The starting design was a 69-residue helical minibinder that had no reliably predicted position on its target, an acetyltransferase from Bacteroidia.

Target sequence: MKHLVIIGGGGMGKDIYHSAKHSIGYGTEYDIKGFIDDNLNSLDGCEGYPPVLDTIKNYQPSEDDVFTCSIGNVKTKRTLCEMIKDRGGKFITLLHETAQLGENVKLGDGCIIDSHAHIGSDTIIGENCLVQTFAGIGHDCRVGDYCRIDVRAFLVGGVRIEENVTIHTNAILNHHVVVEKDAVVAALSFVVRKVKAGTTVFGNPAKLLKY

Starting binder: SGDTEEDQEERKEIAAYLARLYMVWKMDGDPELGENTEKIIKYAEDKGMTKEQIEKVIEKAEKLLKKMQ

Modelled complex:
Amino acid sequence: MKHLVIIGGGGMGKDIYHSAKHSIGYGTEYDIKGFIDDNLNSLDGCEGYPPVLDTIKNYQPSEDDVFTCSIGNVKTKRTLCEMIKDRGGKFITLLHETAQLGENVKLGDGCIIDSHAHIGSDTIIGENCLVQTFAGIGHDCRVGDYCRIDVRAFLVGGVRIEENVTIHTNAILNHHVVVEKDAVVAALSFVVRKVKAGTTVFGNPAKLLKY
Amino acid sequence: SGDTEEDQEERKEIAAYLARLYMVWKMDGDPELGENTEKIIKYAEDKGMTKEQIEKVIEKAEKLLKKMQ
Repeated sequence: MKHLVIIGGGGMGKDIYHSAKHSIGYGTEYDIKGFIDDNLNSLDGCEGYPPVLDTIKNYQPSEDDVFTCSIGNVKTKRTLCEMIKDRGGKFITLLHETAQLGENVKLGDGCIIDSHAHIGSDTIIGENCLVQTFAGIGHDCRVGDYCRIDVRAFLVGGVRIEENVTIHTNAILNHHVVVEKDAVVAALSFVVRKVKAGTTVFGNPAKLLKY
Repeated sequence: SGDTEEDQEERKEIAAYLARLYMVWKMDGDPELGENTEKIIKYAEDKGMTKEQIEKVIEKAEKLLKKMQ
């Protein structure tokens, strides 16, 4: 049996703990060992959680450890996940029992596909992506590594987002939109055009946030 | 930037969006939404909204949040 270690014990860490208990394979393929967090007190005063085992800095993976990362910031997530991989840590994908996947969906390692998420047929998602509650990804989408797709966000069919992209709560990406690496789509936005690398867009219709 | 009817309509749209984004940020708590809210405030200023107008938008959003709690 594998022992799941959750990177990060903050508010999102608590949510991922709950999701992991309701994901396919819980109790048969893996149990939940605890958290690692550079703040050892991150769960002090919180009842019902497994322990903070060590700091992320010092934790050494055991042979049967598997990992998931609850850190929201995609760049920080990548840094921490790469540190754990460099120490021999292996990441698993958590697929919530209520999520619905179409035909021929491919998911990289370390993804979290949360409750009531939908992923359409022939979509390919890279490693260490987060698809939050009620998020929808249409058919034939391509999602790069370390992407974050927040609660109720929706990618219409044929959308491509590159690595390290954040799609915030309730944003909608129209048919065949391309979002280049490191870009951010702000909450409640409707994207109808390509989003250039490293930029932020907002609004309906979405436009470049310049300042 | 002239102050046309189109400019005034754009500022109304920005104000409405800012209020909604602010409320989502405060209900969710994600610091990245806070960073985005700050960027939208700066964008609003660049489009001609005064600091007093922006403060009023935020105050209205705060009042709505209190009613929901």

All structures and binding effects here were computed rather than measured, so experiments might show something different.

## Round 1: Leu21His and Lys39Gln

With Leu21His and Lys39Gln, predicted binding improved greatly over the start. The binder now took up a defined position, with His21 in helix 1 against target Ala187, and Gln39 in helix 2 against target Leu209 and Lys210. Removing a positive charge near Lys210 may have helped, as may the shape of the histidine ring, but neither replacement was tested alone. The pair became the running best.

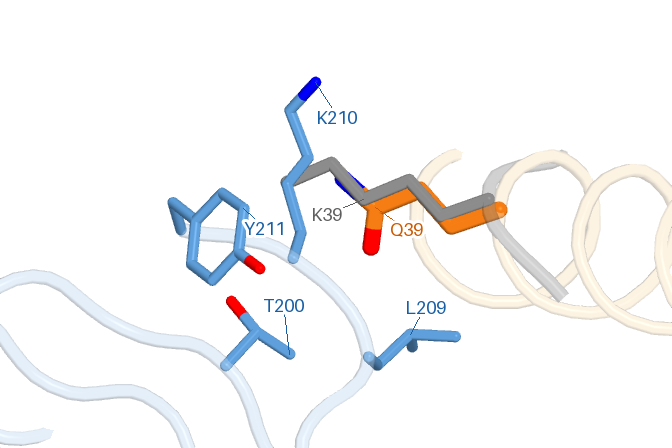
Lys39Gln, with the old side chain in gray, the new one in orange, and target Thr200, Leu209, Lys210 and Tyr211 in blue. These views use one predicted model apiece and draw its polar contacts as dashes; only those that persist from model to model count as bonds in the text.

## Round 2: Glu10Lys and Tyr43Arg

The computed effect of Glu10Lys with Tyr43Arg was strongly unfavorable, and both were dropped. Binder Glu10 in helix 1 had formed a salt bridge with target Lys207, while Tyr43 in helix 2 had rested on target Phe202, Lys207 and Leu209. The variant could not be placed reliably, plausibly because it brought positive charges toward Lys207 and removed an aromatic ring from a largely hydrophobic patch.

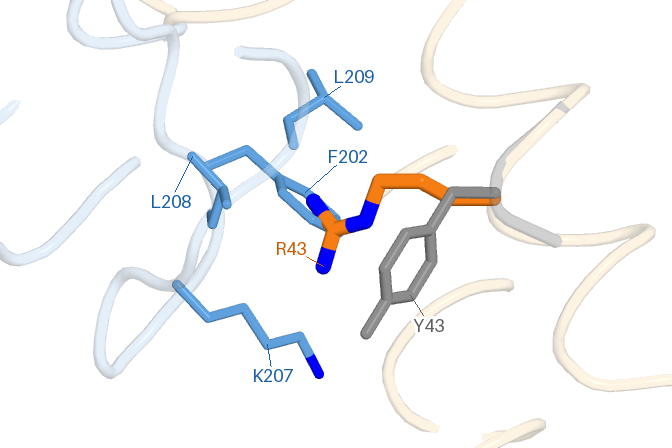
Tyr43Arg laid onto the earlier design's pose, beside target Phe202, Lys207 and Leu209.

## Round 3: His21Ser and Asn36Phe

Against the running best, His21Ser with Asn36Phe was predicted to lose heavily. Binder His21 had contacted target Ala187, and Asn36 in helix 2 had grazed a patch including target His168, Val184 and Ala186. No dependable pose remained. Serine may have been too small, phenylalanine too bulky, or both, and neither was kept.

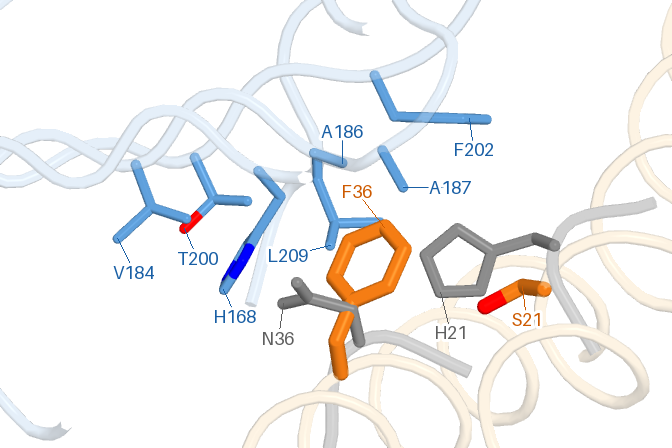
Asn36Phe and His21Ser near target His168, Val184, Ala186 and Ala187.

## Round 4: Asn36Leu

Asn36Leu was an upgrade to modelled binding and was carried forward. Where asparagine had only brushed the surface, leucine settled against target His168, Val184 and Ala186. The two side chains are similar in size, so the gain probably came from matching a mostly nonpolar patch with a nonpolar residue.

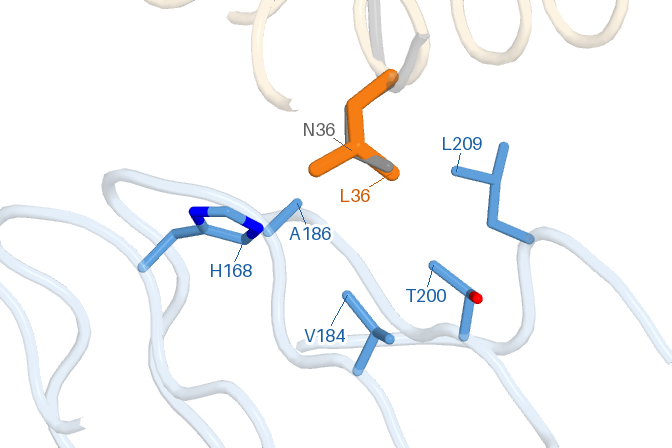
Asn36Leu with target His168, Val184, Ala186, Thr200 and Leu209.

## Round 5: His21Gln and Glu32Asp

His21Gln and Glu32Asp gave a far poorer predicted binder, so the running best stood. Binder Glu32 in helix 2 had hydrogen-bonded to target Asn73 and formed a salt bridge with target Arg148. The variant's placement was uncertain. Aspartate kept the charge but may have lacked the reach, and glutamine may have been a poor substitute for the ring against target Ala187.

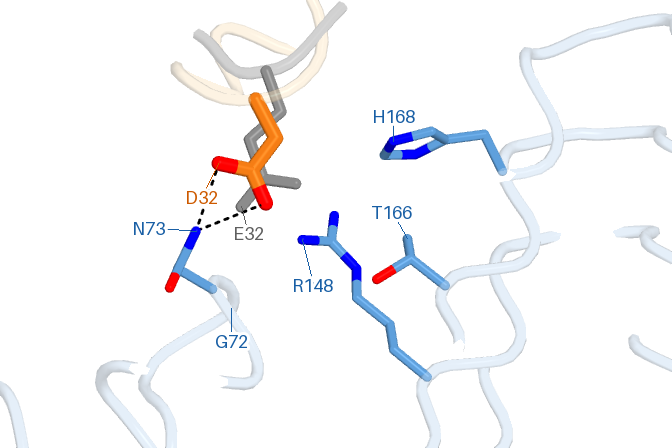
Glu32Asp near target Asn73, Arg148 and His168.

## Round 6: Glu10Asp and Asp28Ala

With Glu10Asp and Asp28Ala, predicted binding held about steady, and neither was adopted. Binder position 10 lost its salt bridge to target Lys207, and position 28, late in helix 1, lost its faint contact with target Thr169. The tie suggested that neither contact was essential.

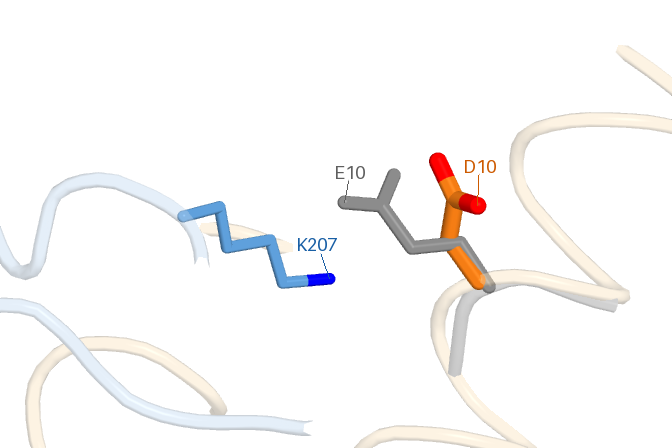
Glu10Asp beside target Lys207.

## Round 7: Glu10Gln and Tyr17Val

The modelled effect of Glu10Gln with Tyr17Val was very unfavorable, and the pair was discarded. Binder Tyr17 in helix 1 had lain against target Leu188, Phe202 and Gly203, hydrogen-bonding to the target's Ala187 backbone and Ser189. The variant had no trustworthy pose. Valine offers neither the ring nor the hydroxyl, making it the likelier cause given round 6, though it was not tested alone.

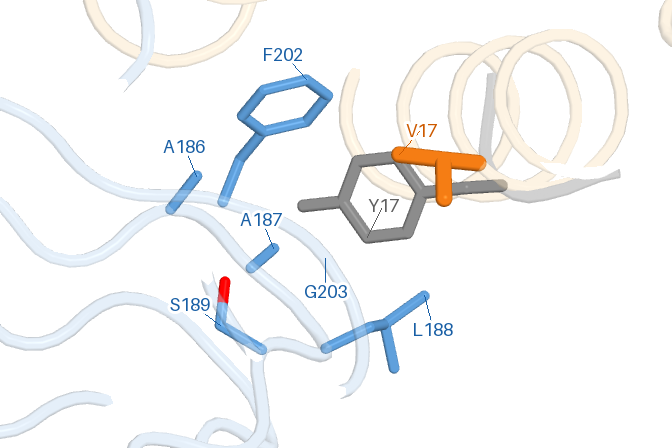
Tyr17Val with target Ala187, Leu188, Ser189, Phe202 and Gly203.

## Round 8: Asp28Glu and Asp46Ser

Against the running best, Asp28Glu with Asp46Ser won on predicted binding, and both were kept. One methylene longer than aspartate, binder Glu28 now leaned on target Thr169 and hydrogen-bonded to it. In helix 2, Ser46 skimmed target Tyr211, whereas Asp46 had made no lasting contact. Binder Gln39 and Lys42 also gained contact with that tyrosine, so either helix could have supplied the improvement.

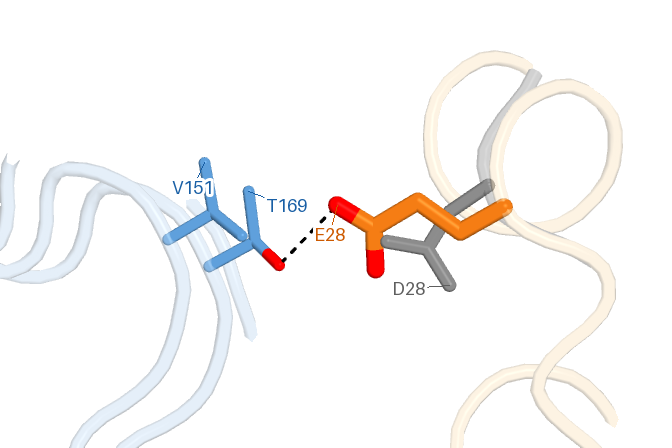
Asp28Glu beside target Val151 and Thr169.

## Round 9: Glu10Trp and Asp30Leu

Glu10Trp and Asp30Leu made a much poorer binder in the predictions and were left behind. Binder Trp10 only grazed target Lys207, with the salt bridge gone. In the binder's loop, Asp30 had paired with target Arg148 despite the like charge of nearby target Asp150, and Leu30 scarcely reached either. The hydrogen bond from binder Glu28 to target Thr169 also disappeared, suggesting a wider disturbance of this polar region.

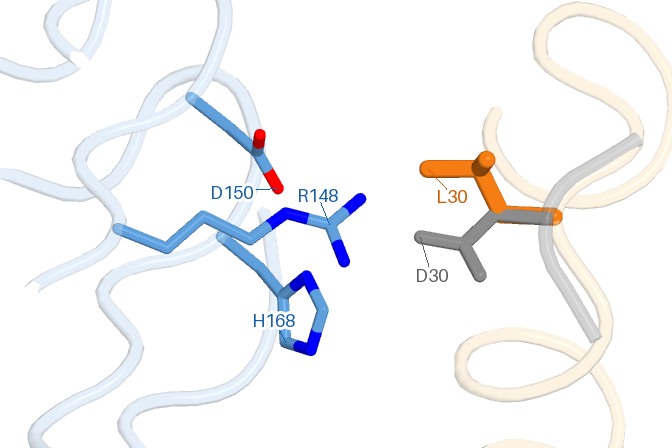
Asp30Leu near target Arg148, Asp150 and His168.

## Round 10: Glu28Gln and Tyr43Phe

With Glu28Gln and Tyr43Phe, computed binding stayed roughly level, and the running best was unchanged. Binder Gln28 preserved the packing and hydrogen bond at target Thr169, and Phe43 still covered target Phe202, Lys207 and Leu209. Apparently neither the charge at 28 nor the hydroxyl at 43 was required.

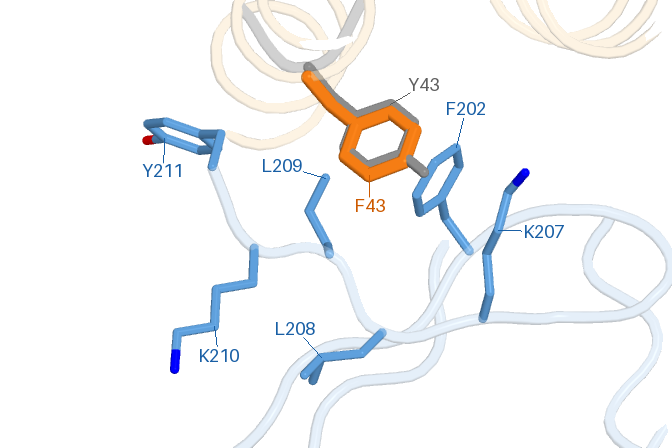
Tyr43Phe with target Phe202, Lys207, Leu209 and Tyr211.

## Round 11: Arg20Val and His21Lys

The predicted effect of Arg20Val with His21Lys was sharply unfavorable, and neither was retained. These helix 1 neighbors had met the target lightly at Leu188 and more closely at Ala187, respectively, and the variant had no well-defined placement. Every replacement of His21 had coincided with a large loss, although always alongside another change.

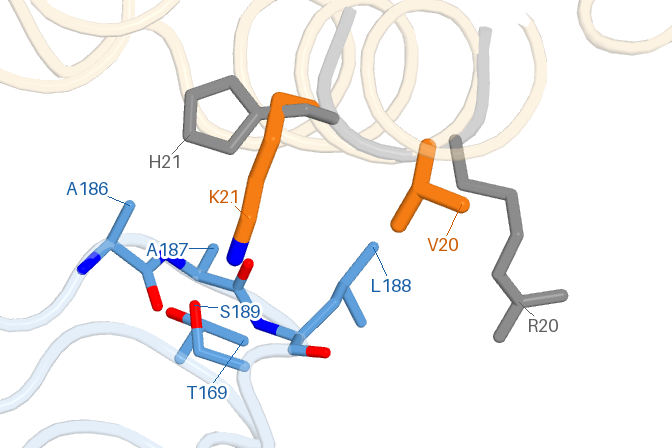
His21Lys and Arg20Val laid onto the earlier design's pose, near target Thr169, Ala187 and Leu188.

## Round 12: Glu10Trp and Lys42Met

Glu10Trp with Lys42Met was a downgrade to expected binding and was set aside. Binder Met42 in helix 2 lay against target Tyr211 as lysine had, while Trp10 gave up the salt bridge to target Lys207 and made no stable contact. Losing that bridge had been tolerated in round 6, so the contacts did not fully explain this result.

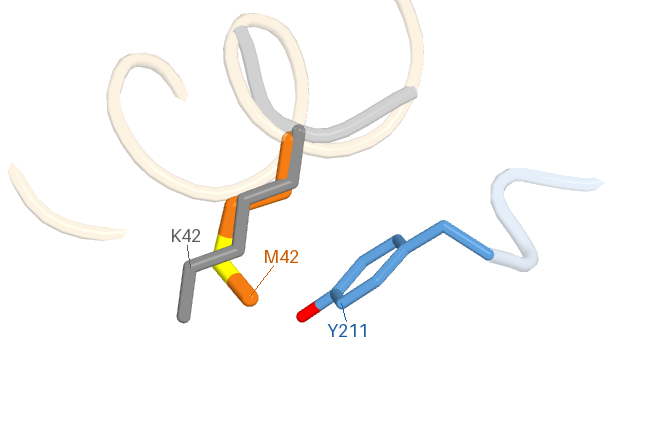
Lys42Met beside target Tyr211.

## Round 13: Leu33Tyr and Ile40Trp

Against the running best, Leu33Tyr with Ile40Trp was computed to lose by a wide margin and was rejected. In helix 2, binder Leu33 had sat against target His168, and Ile40 against target Phe202 and Leu209. No reliable pose survived, perhaps because the larger aromatics overcrowded a face that already fitted closely.

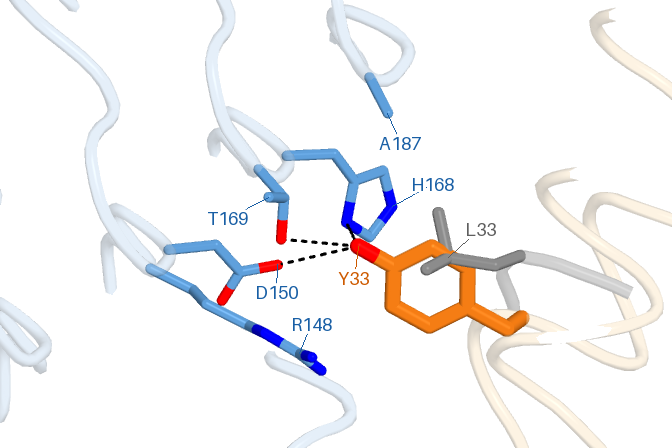
Leu33Tyr near target Arg148, Asp150, His168 and Thr169.

## Round 14: Tyr17Trp

Tyr17Trp alone gave a far weaker predicted binder and was not kept. Tryptophan still contacted target Leu188, Phe202 and Gly203 and also reached Ser189 and Asn204, but the hydrogen bond to the target's Ala187 backbone was gone. Broader contact apparently could not make up for tyrosine's hydroxyl and fit.

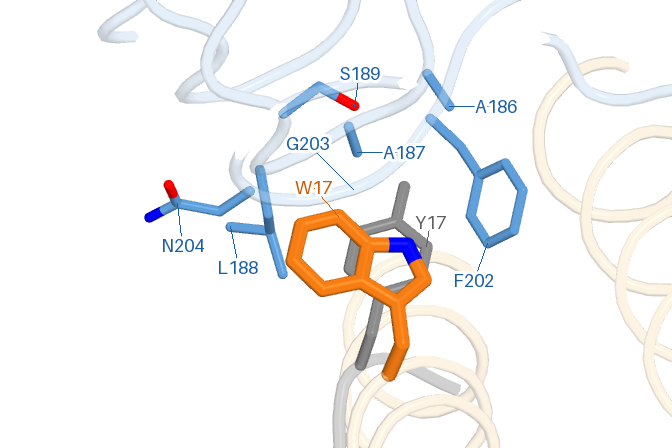
Tyr17Trp with target Ala187, Leu188, Ser189, Phe202, Gly203 and Asn204.

## Round 15: Ala16Ile

With Ala16Ile, modelled binding was about the same, and the running best stayed. Neither side chain at this helix 1 position made lasting contact with the target, which probably explained the tie.

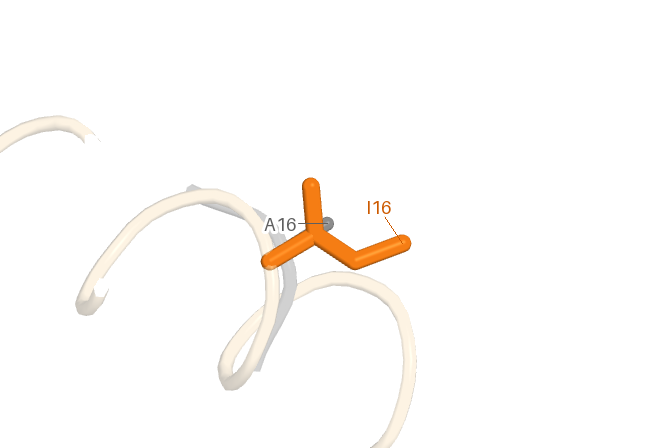
Ala16Ile, with no target residue close enough to be drawn.

## The overall best and what the target favored

The best design came from round 8 and carried Leu21His, Asp28Glu, Asn36Leu, Lys39Gln and Asp46Ser. It had a confidently modelled interface and far better predicted binding than the start.

Final binder: SGDTEEDQEERKEIAAYLARHYMVWKMEGDPELGELTEQIIKYAESKGMTKEQIEKVIEKAEKLLKKMQ

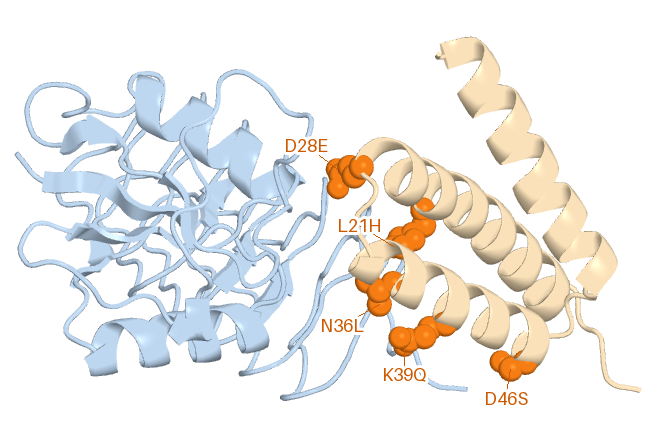
The whole final complex, with the target in pale blue, the binder in pale orange, and side chains that differ from the start as orange spheres.

On binder helix 1, the predictions favored tyrosine at 17, with its hydrogen bond to the target's Ala187 backbone, and probably histidine at 21. Binder Val24, never varied, rested on target Thr169 and Leu188. Position 28 suited a polar side chain long enough to reach target Thr169, either glutamate or glutamine.

On helix 2, they favored medium-sized aliphatic residues: Leu33 and Leu36 around target His168, and Ile40 on target Phe202 and Leu209. Tyrosine or phenylalanine served at 43, while binder Gln39 and Lys42 met target Tyr211. The best design also kept its acidic Asp30 and Glu32 facing target Arg148.

The clearest thing to avoid was replacing binder Tyr17. Paired replacements also argued, less directly, against changing His21, placing bulky aromatics at 10, 33, 36 or 40, disturbing the acids near target Arg148, or pointing positive charges at target Lys207.